# Editing a minibinder against HPr

A histidine on a surface loop of the bacterial phosphocarrier protein HPr carries the phosphoryl group that the protein relays during sugar uptake. Here, a 91-residue helical minibinder is modelled against the surface around that histidine.

Target sequence: MHQRTVAVGSRSGLHARPASLFVKAATQQPVKVTIGRDGESAVDARSLLSVLALGALHGESVVLTAEGDGAEAAVEELATLLLRDLDATP

Starting binder sequence: SEELFEAIEEVLKSPDIPSEEDREEMIRKVKELREVSKIEDPLLKKQLKDLKNFARKFLRLARGGELSKKERRKYVRLIYLMVSAIVAFFQ

The two are predicted to dock like this:
């Protein structure tokens, strides 16, 4: 199991464009990654509905979790993506 | 696929969309979604199915009087966000 907590860098939070880019990246990983607020149920990072419903705000901390081969790399790649301000990317 | 757009067109008539400007924007995005929906892609098919199921759930609950005004607005907002995100994913 690999787990990492990061703050959402995108100014609009995990909505619309940032959410689409995050879900795309999650589907490209070799393992399933889950995302959630600390102390709450995590959701499938490959589910656009679930990520949008999570509604993580700018600056809010979320926890990424994965297991299996490639879990560390998957979590770290998604964490790096979340830390960026994705609203600044066209 | 026609079930999806029938549901979305019903959502577009909803009084829970905050303004005519918001409704017009959603109409524009739904037009883009129709074009995107023609793409053969397993992720797109999953996203469209999830959107359909969610839109139909909203309509059922709203008709049944099971949602407050605030909850109905939340559903409509999520439907818009899903449409926008799906279009953005394939553009």
């Amino acid at each position: 199991m690999h787990q990492r907590t990061v703050a959402v860098g995108s100014r609009s939070g995990l909505h619309a464009r940032p959410a689409s880019l995050f879900v795309k990246a999650a589907t490209q990983q070799p393992v399933k990654v889950t995302i959630g607020r600390d102390g709450e149920s995590a959701v499938d990072a490959r589910s656009l509905l679930s990520v949008l419903a999570l509604g993580a705000l700018h600056g809010e901390s979320v926890v990424l979790t994965a297991e299996g081969d490639g879990a560390e790399a998957a979590v770290e790649e998604l964490a790096t993506l979340l830390l960026r301000d994705l609203d600044a990317t066209p | 696929s026609e079930e999806l757009f029938e549901a979305i067109e019903e959502v577009l008539k909803s009084p829970d969309i905050p303004s005519e400007e918001d409704r017009e924007e959603m109409i524009r995005k739904v037009k883009e979604l129709r074009e995107v929906s023609k793409i053969e892609d397993p992720l797109l098919k999953k996203q469209l199915k999830d959107l359909k199921n969610f839109a139909r759930k909203f309509l059922r609950l709203a008709r049944g009087g099971e949602l407050s005004k605030k909850e109905r607005r939340k559903y409509v907002r999520l439907i818009y966000l899903m449409v926008s995100a799906i279009v953005a994913f394939f553009q």

All structures and effects on binding below are a model's estimates, presumably reasonable but never measured.

The target site includes H15 and A16 in a loop, R17, S20, K24 and T27 along one helical stretch, and L48, L49, L52 and A53 along another. Every edit is in the binder, and each mutant is made from and compared with the working design, meaning the best so far.

## L to Y at position 81, F to W at position 89

Binder L81 rests on target H15 and L52, while F89 meets target S20 and K24. What do larger aromatic residues do here?

Prediction: The modelled interface holds level, and the edits are dropped. Y81 keeps the same partners, while W89 adds target V23 and shifts a backbone hydrogen bond from target S20 to K24.

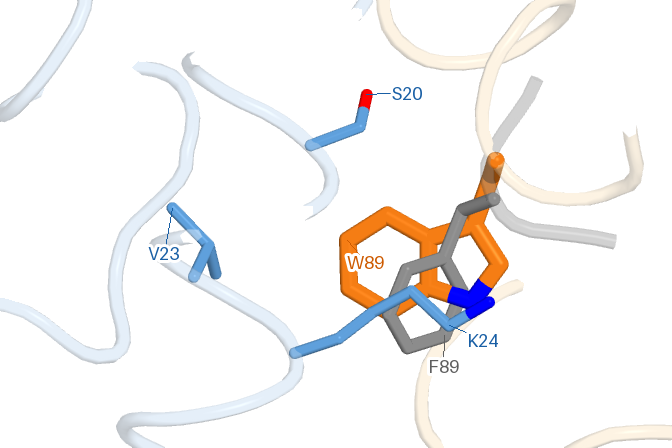
F to W at position 89, with the old side chain gray, the new one orange, and target S20, V23 and K24 blue. Only one of the repeated predictions is pictured each time, with dashes for its possible hydrogen bonds; only those that persist from model to model count as bonds in the text.

## Q to L at position 47, L to K at position 78

Binder Q47 lies against target L48, and L78 against target L52 and A53. What if the first turns nonpolar and the second charged?

Prediction: A large predicted loss follows, and the binder cannot be placed with confidence. Burying lysine against hydrophobic residues is a plausible cause, though neither edit is tested alone.

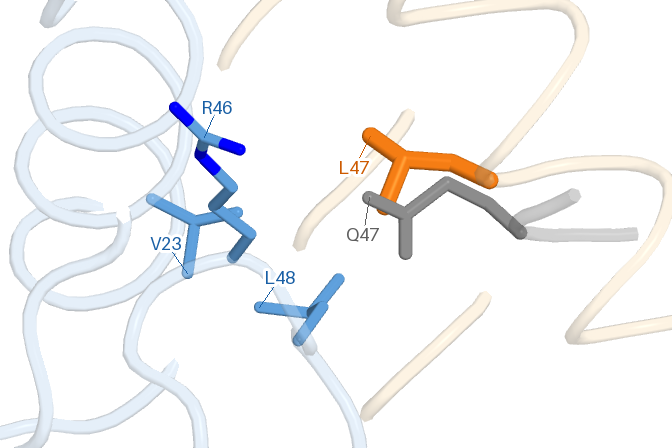
Q to L at position 47, near target V23, R46 and L48.

## A to I at position 85, F to N at position 89

Binder A85 sits against target A16 and L48, and both it and F89 make backbone hydrogen bonds to target S20. How do a branched residue at 85 and a polar one at 89 fare?

Prediction: This mutant is far less likely to bind, by the model, and has no reliable placement. Isoleucine may overfill alanine's space, but asparagine could also contribute.

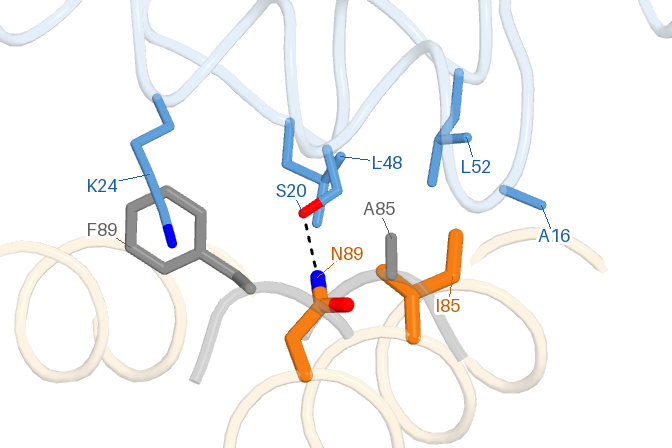
A to I at position 85 and F to N at position 89, with target A16, S20, K24, L48 and L52.

## L to N at position 43, M to F at position 82

Binder L43 touches target T27, and M82 touches target L49 and L52. What happens with an amide at 43 and a rigid ring at 82?

Prediction: The modelled interface deteriorates. F82 adds target L48 to its partners, while N43 only grazes target T27. Weaker packing at 43 or an awkward ring fit may outweigh the added contact.

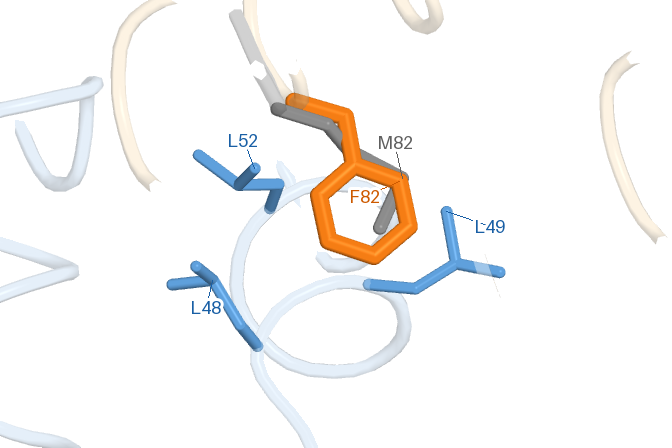
M to F at position 82, beside target L48, L49 and L52.

## A to M at position 85, F to H at position 89

Can flexible methionine replace binder A85 against target A16 and L48, while histidine replaces F89 against target S20 and K24?

Prediction: The predicted loss is large, with no dependable arrangement of the complex. Crowding at 85 again seems likely, although position 89 again changes with it.

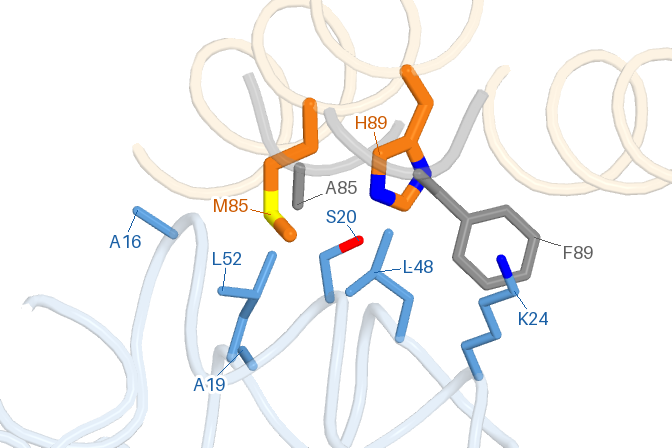
A to M at position 85 and F to H at position 89, among target A16, A19, S20, K24, L48 and L52.

## L to I at position 81, A to S at position 88

Binder L81 contacts target H15 and L52, whereas A88 just brushes target S20. What comes of moving a branch and adding a hydroxyl?

Prediction: The mutant is less likely to bind, by the model. I81 keeps its partners and M82 gains target L48, but A85 loses that residue and S88 has no stable contact. The packing along helix 4 may have shifted unfavorably.

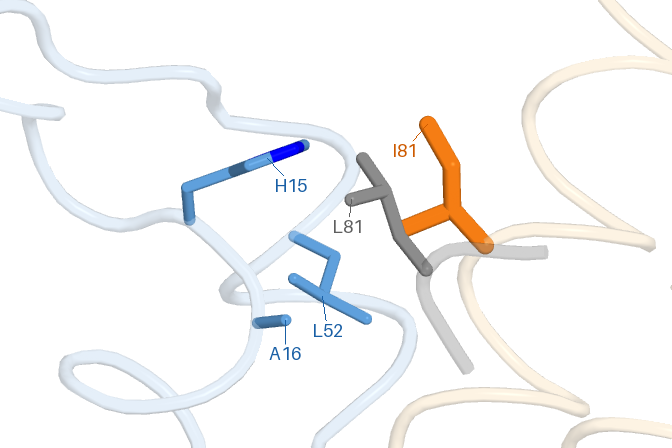
L to I at position 81, with target H15, A16 and L52.

## L to T at position 43, F to E at position 89

Binder L43 leans on target T27, and F89 on target S20 and K24. How do polar replacements suit these polar neighbors?

Prediction: The result is a predicted loss. T43 disengages, E89 touches only target S20, and binder A85 loses its backbone hydrogen bond. Glutamate forms no salt bridge with target K24, so packing seems to be surrendered without compensation.

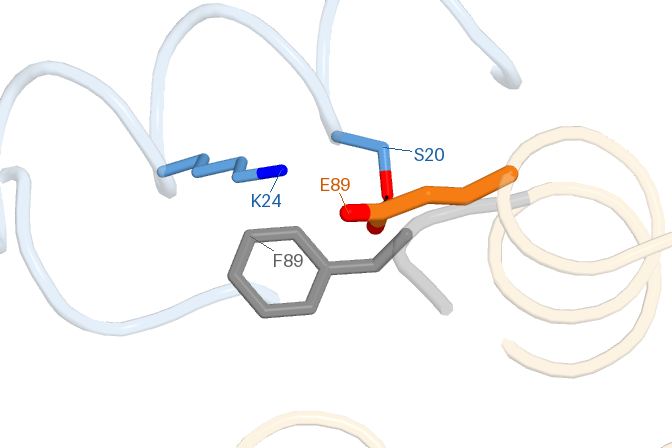
F to E at position 89, near target S20 and K24.

## I to L at position 8, F to A at position 89

Binder I8, in helix 1, has no lasting target contact, while F89 lies across target S20 and K24. What follows from swapping isomers at 8 and removing the ring at 89?

Prediction: The modelled interface improves, and this mutant becomes the working design. L8 stays off the target, and A89 only skims target S20. The contacts do not explain the gain, though a small residue at 89 might let helix 4 settle better.

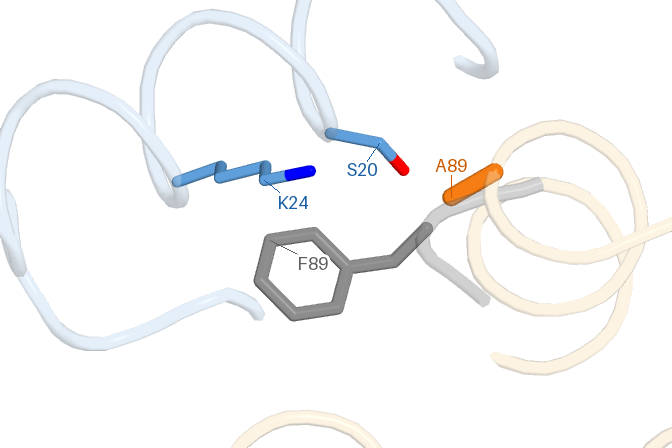
F to A at position 89, beside target S20 and K24.

## S to E at position 84

Binder S84, in helix 4, has no regular partner on the target. Does a longer, acidic side chain make a difference?

Prediction: It brings a predicted gain, and E84 joins the working design. The glutamate lies against target A16, probably because it spans a gap that serine cannot.

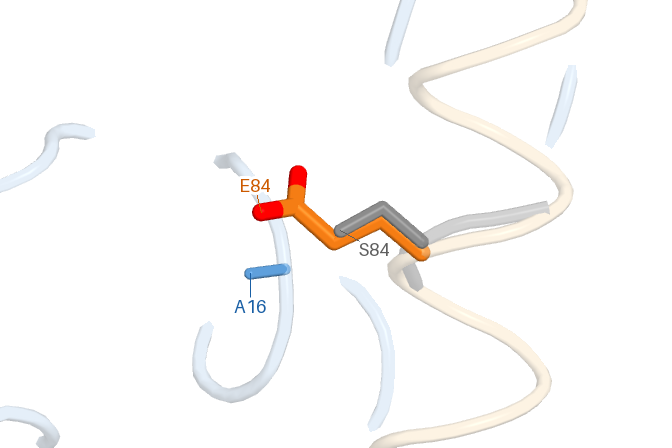
S to E at position 84, next to target A16.

## A to L at position 89

Binder A89 makes only glancing contact with target S20. What does leucine's extra hydrophobic surface do?

Prediction: The modelled interface deteriorates sharply. L89 reaches target S20 and L21, but binder I86 loses target L48. Leucine may lever the helix away from that hydrophobic contact. Shape probably matters as well as size, since aromatic rings were accommodated here earlier.

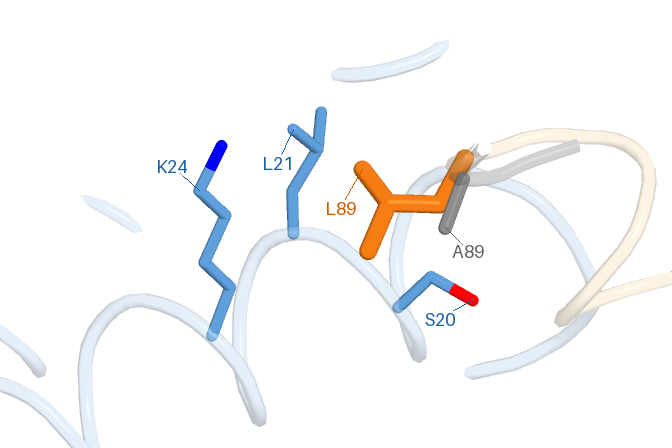
A to L at position 89, with target S20, L21 and K24.

## I to K at position 27

Binder I27, in helix 2, does not engage the target. Does a positive charge matter there?

Prediction: The mutant is about as likely to bind, by the model, and is set aside. The lysine also finds no target partner, which probably explains the indifference.

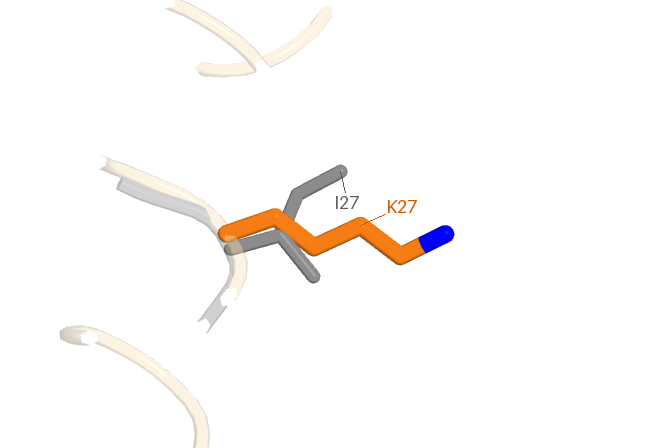
I to K at position 27, with no target residue nearby.

## L to K at position 43, A to V at position 89

In the working design, binder L43 rests on target K24, and A89 grazes target S20. How do lysine and valine compare?

Prediction: They produce a large predicted loss. V89 contacts target S20, while K43 leaves target K24 and only brushes target T27. Repulsion between the lysines, crowding by valine, or both may be responsible.

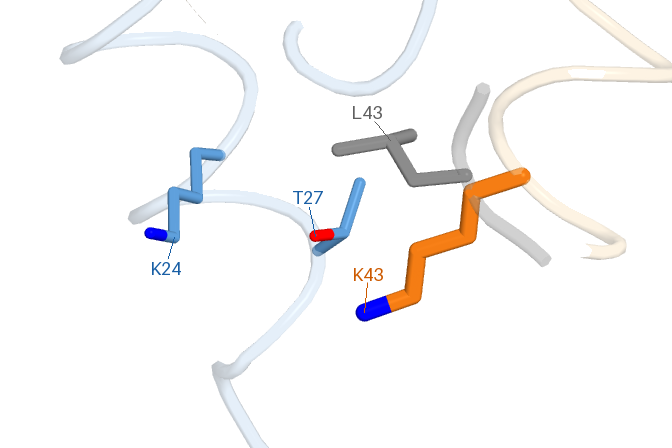
L to K at position 43, near target K24 and T27.

## R to S at position 77, L to W at position 78

Binder R77 scarcely reaches target H15, while L78 fits against target L52 and A53. What if the first shrinks and the second grows?

Prediction: By the model, this mutant is much less likely to bind, and its position on HPr is uncertain. Tryptophan may be too bulky for leucine's place, though losing arginine could matter too.

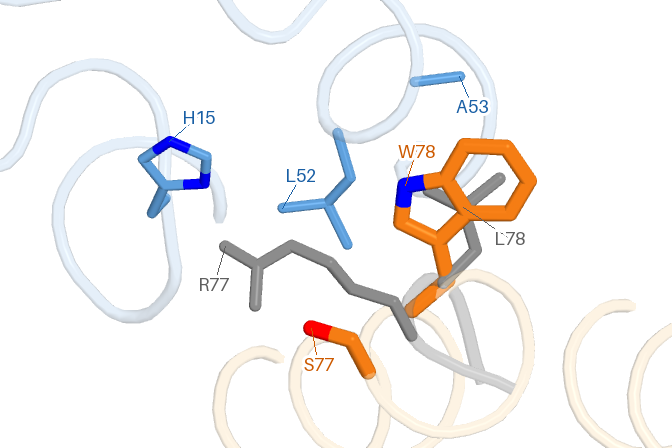
R to S at position 77 and L to W at position 78, with target H15, L52 and A53.

## M to L at position 26, K to E at position 57

Neither binder M26 in helix 2 nor K57 in helix 3 holds a target contact. What do a hydrophobic swap and a charge reversal change?

Prediction: There is no clear predicted gain or loss, so the working design stands. Both new residues stay out of the interface, presumably leaving it undisturbed.

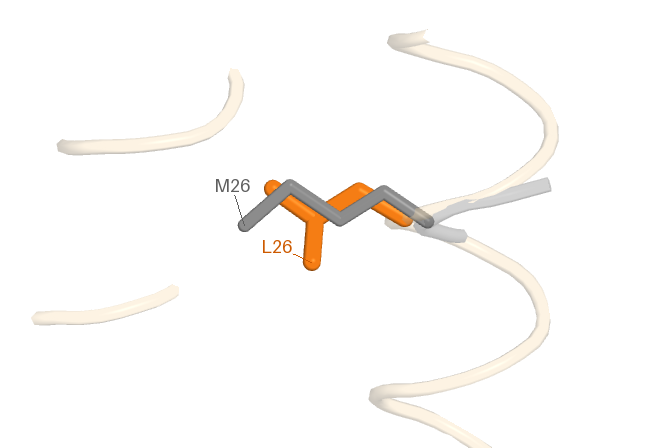
M to L at position 26, with no target residue in range.

## L to K at position 43, A to R at position 88

Binder L43 meets target K24, and A88 now lies against target R17. How does the site take basic residues at both positions?

Prediction: The modelled interface deteriorates severely, leaving no trustworthy placement. Each edit puts a positive charge near another, so repulsion is plausible, but this pair cannot show which matters more.

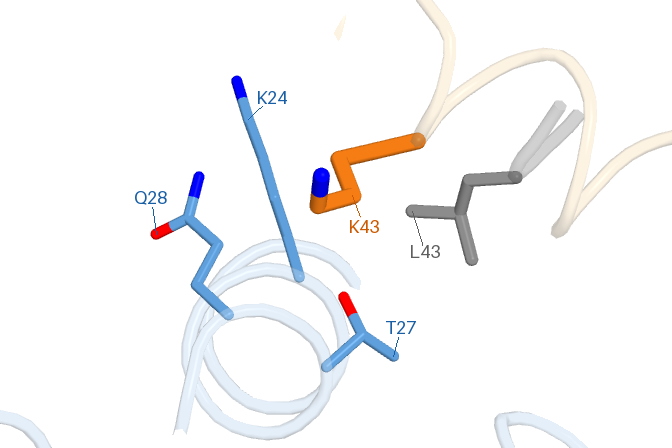
L to K at position 43, beside target K24, T27 and Q28.

## E to D at position 40, K to R at position 45

Binder E40, in a loop, and K45, in helix 3, lack consistent target contacts. Do edits that preserve their charges register?

Prediction: The modelled interface is essentially unchanged, and neither edit is kept. D40 and R45 remain uninvolved, as might be expected of conservative changes outside the contact surface.

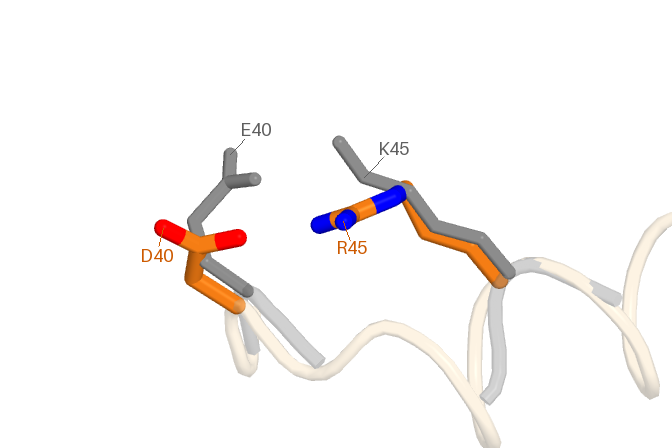
E to D at position 40 and K to R at position 45, with no target residue close by.

## L to S at position 81, A to P at position 85

Binder L81 now touches target L52, while A85 contacts target A16 and L48 and makes a backbone hydrogen bond to target S20. What do serine and proline do in helix 4?

Prediction: A large predicted loss results, without a credible docked structure. Proline lacks the amide hydrogen a helix uses and may distort it, while serine probably gives up hydrophobic packing.

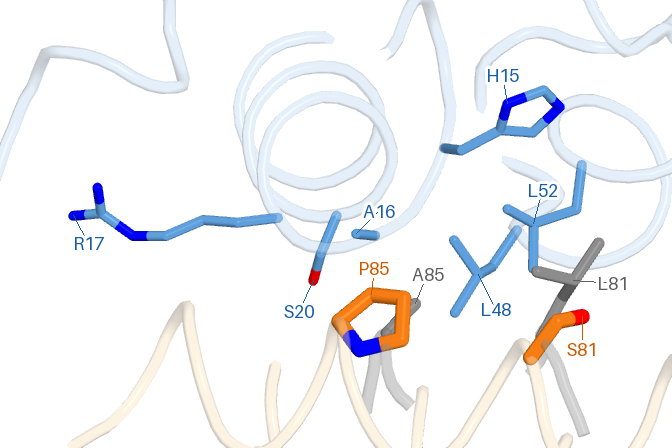
L to S at position 81 and A to P at position 85, among target H15, A16, R17, S20, L48 and L52.

## A to R at position 88, A to G at position 89

Binder A88 sits against target R17, and A89 lightly touches target S20. What happens when one side chain lengthens and its neighbor disappears?

Prediction: The mutant is more likely to bind, by the model, and becomes the working design. R88 stays against target R17, G89 makes a backbone hydrogen bond to target K24, and binder F90 comes to rest on that same lysine. Glycine may let the helix end approach more closely, though the credit belongs to the pair. Since R88 is tolerated here, K43 looks the likelier cause of their earlier joint loss.

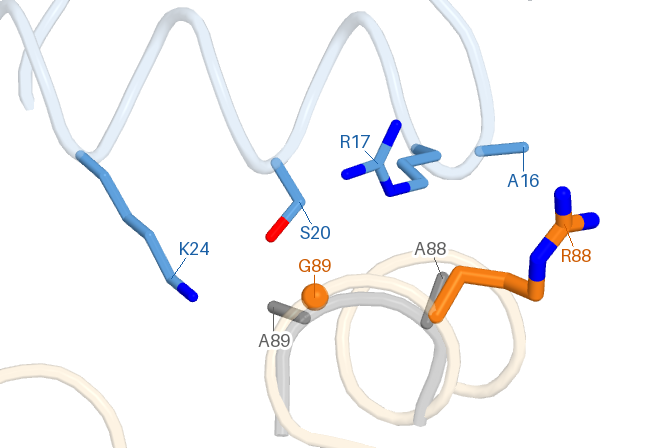
A to R at position 88 and A to G at position 89, with target A16, R17, S20 and K24.

## Q to E at position 47, F to D at position 90

Binder Q47 contacts target L48, and F90 contacts target K24. How do acidic residues serve in their places?

Prediction: The modelled interface deteriorates. E47 retains target L48, but D90 finds no stable partner, and G89 loses its hydrogen bond to target K24. The ring may have steadied the helix end against the lysine's hydrocarbon stem, although charge at 47 could also be costly.

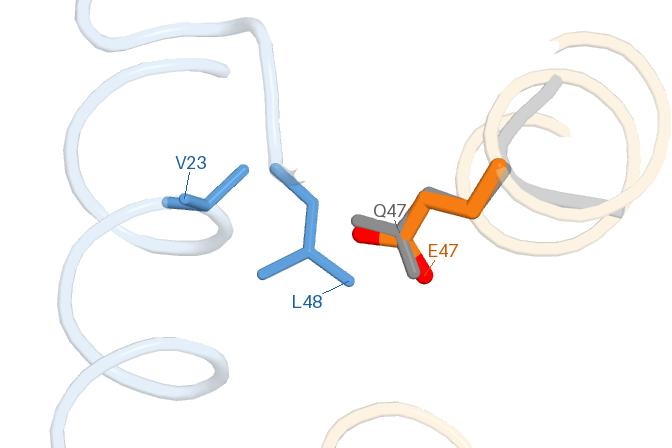
Q to E at position 47, near target V23 and L48.

## The final design

The best design is the one ending its edits with R88 and G89, and it is far more likely to bind than the start, by the model. Altogether it carries I to L at position 8, S to E at position 84, A to R at position 88 and F to G at position 89, and its predicted interface is confident.

Final binder sequence: SEELFEALEEVLKSPDIPSEEDREEMIRKVKELREVSKIEDPLLKKQLKDLKNFARKFLRLARGGELSKKERRKYVRLIYLMVEAIVRGFQ

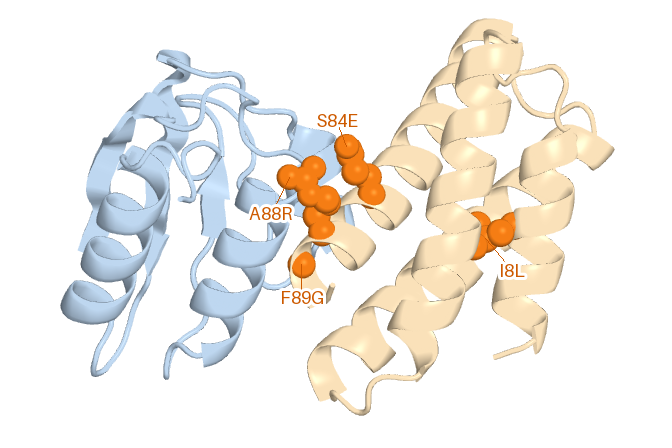
The final complex, with the target pale blue, the binder pale orange and side chains that differ from the start as orange spheres.

## What HPr wants from a binder

The predictions favor hydrophobic cover for target L48, L49, L52 and A53, supplied by binder F54, L78, L81, M82 and I86, with neutral Q47 alongside. They favor a small alanine at binder position 85, against target A16 and L48, and glutamate over serine at 84 to reach target A16.

Toward the end of helix 4, the preferred combination is binder R88 against target R17, a minimal residue at 89, and aromatic F90, which joins binder L43 on target K24. That lysine is held by nonpolar packing and a backbone hydrogen bond, and neither acid tried at 89 or 90 pairs with it.

The clearest single edit to avoid is A to L at position 89. Paired edits also argue, less directly, against polar or charged residues at binder position 43, lysine or tryptophan at 78, and bulk or proline at 85. Mutants that change only positions outside the interface make little predicted difference.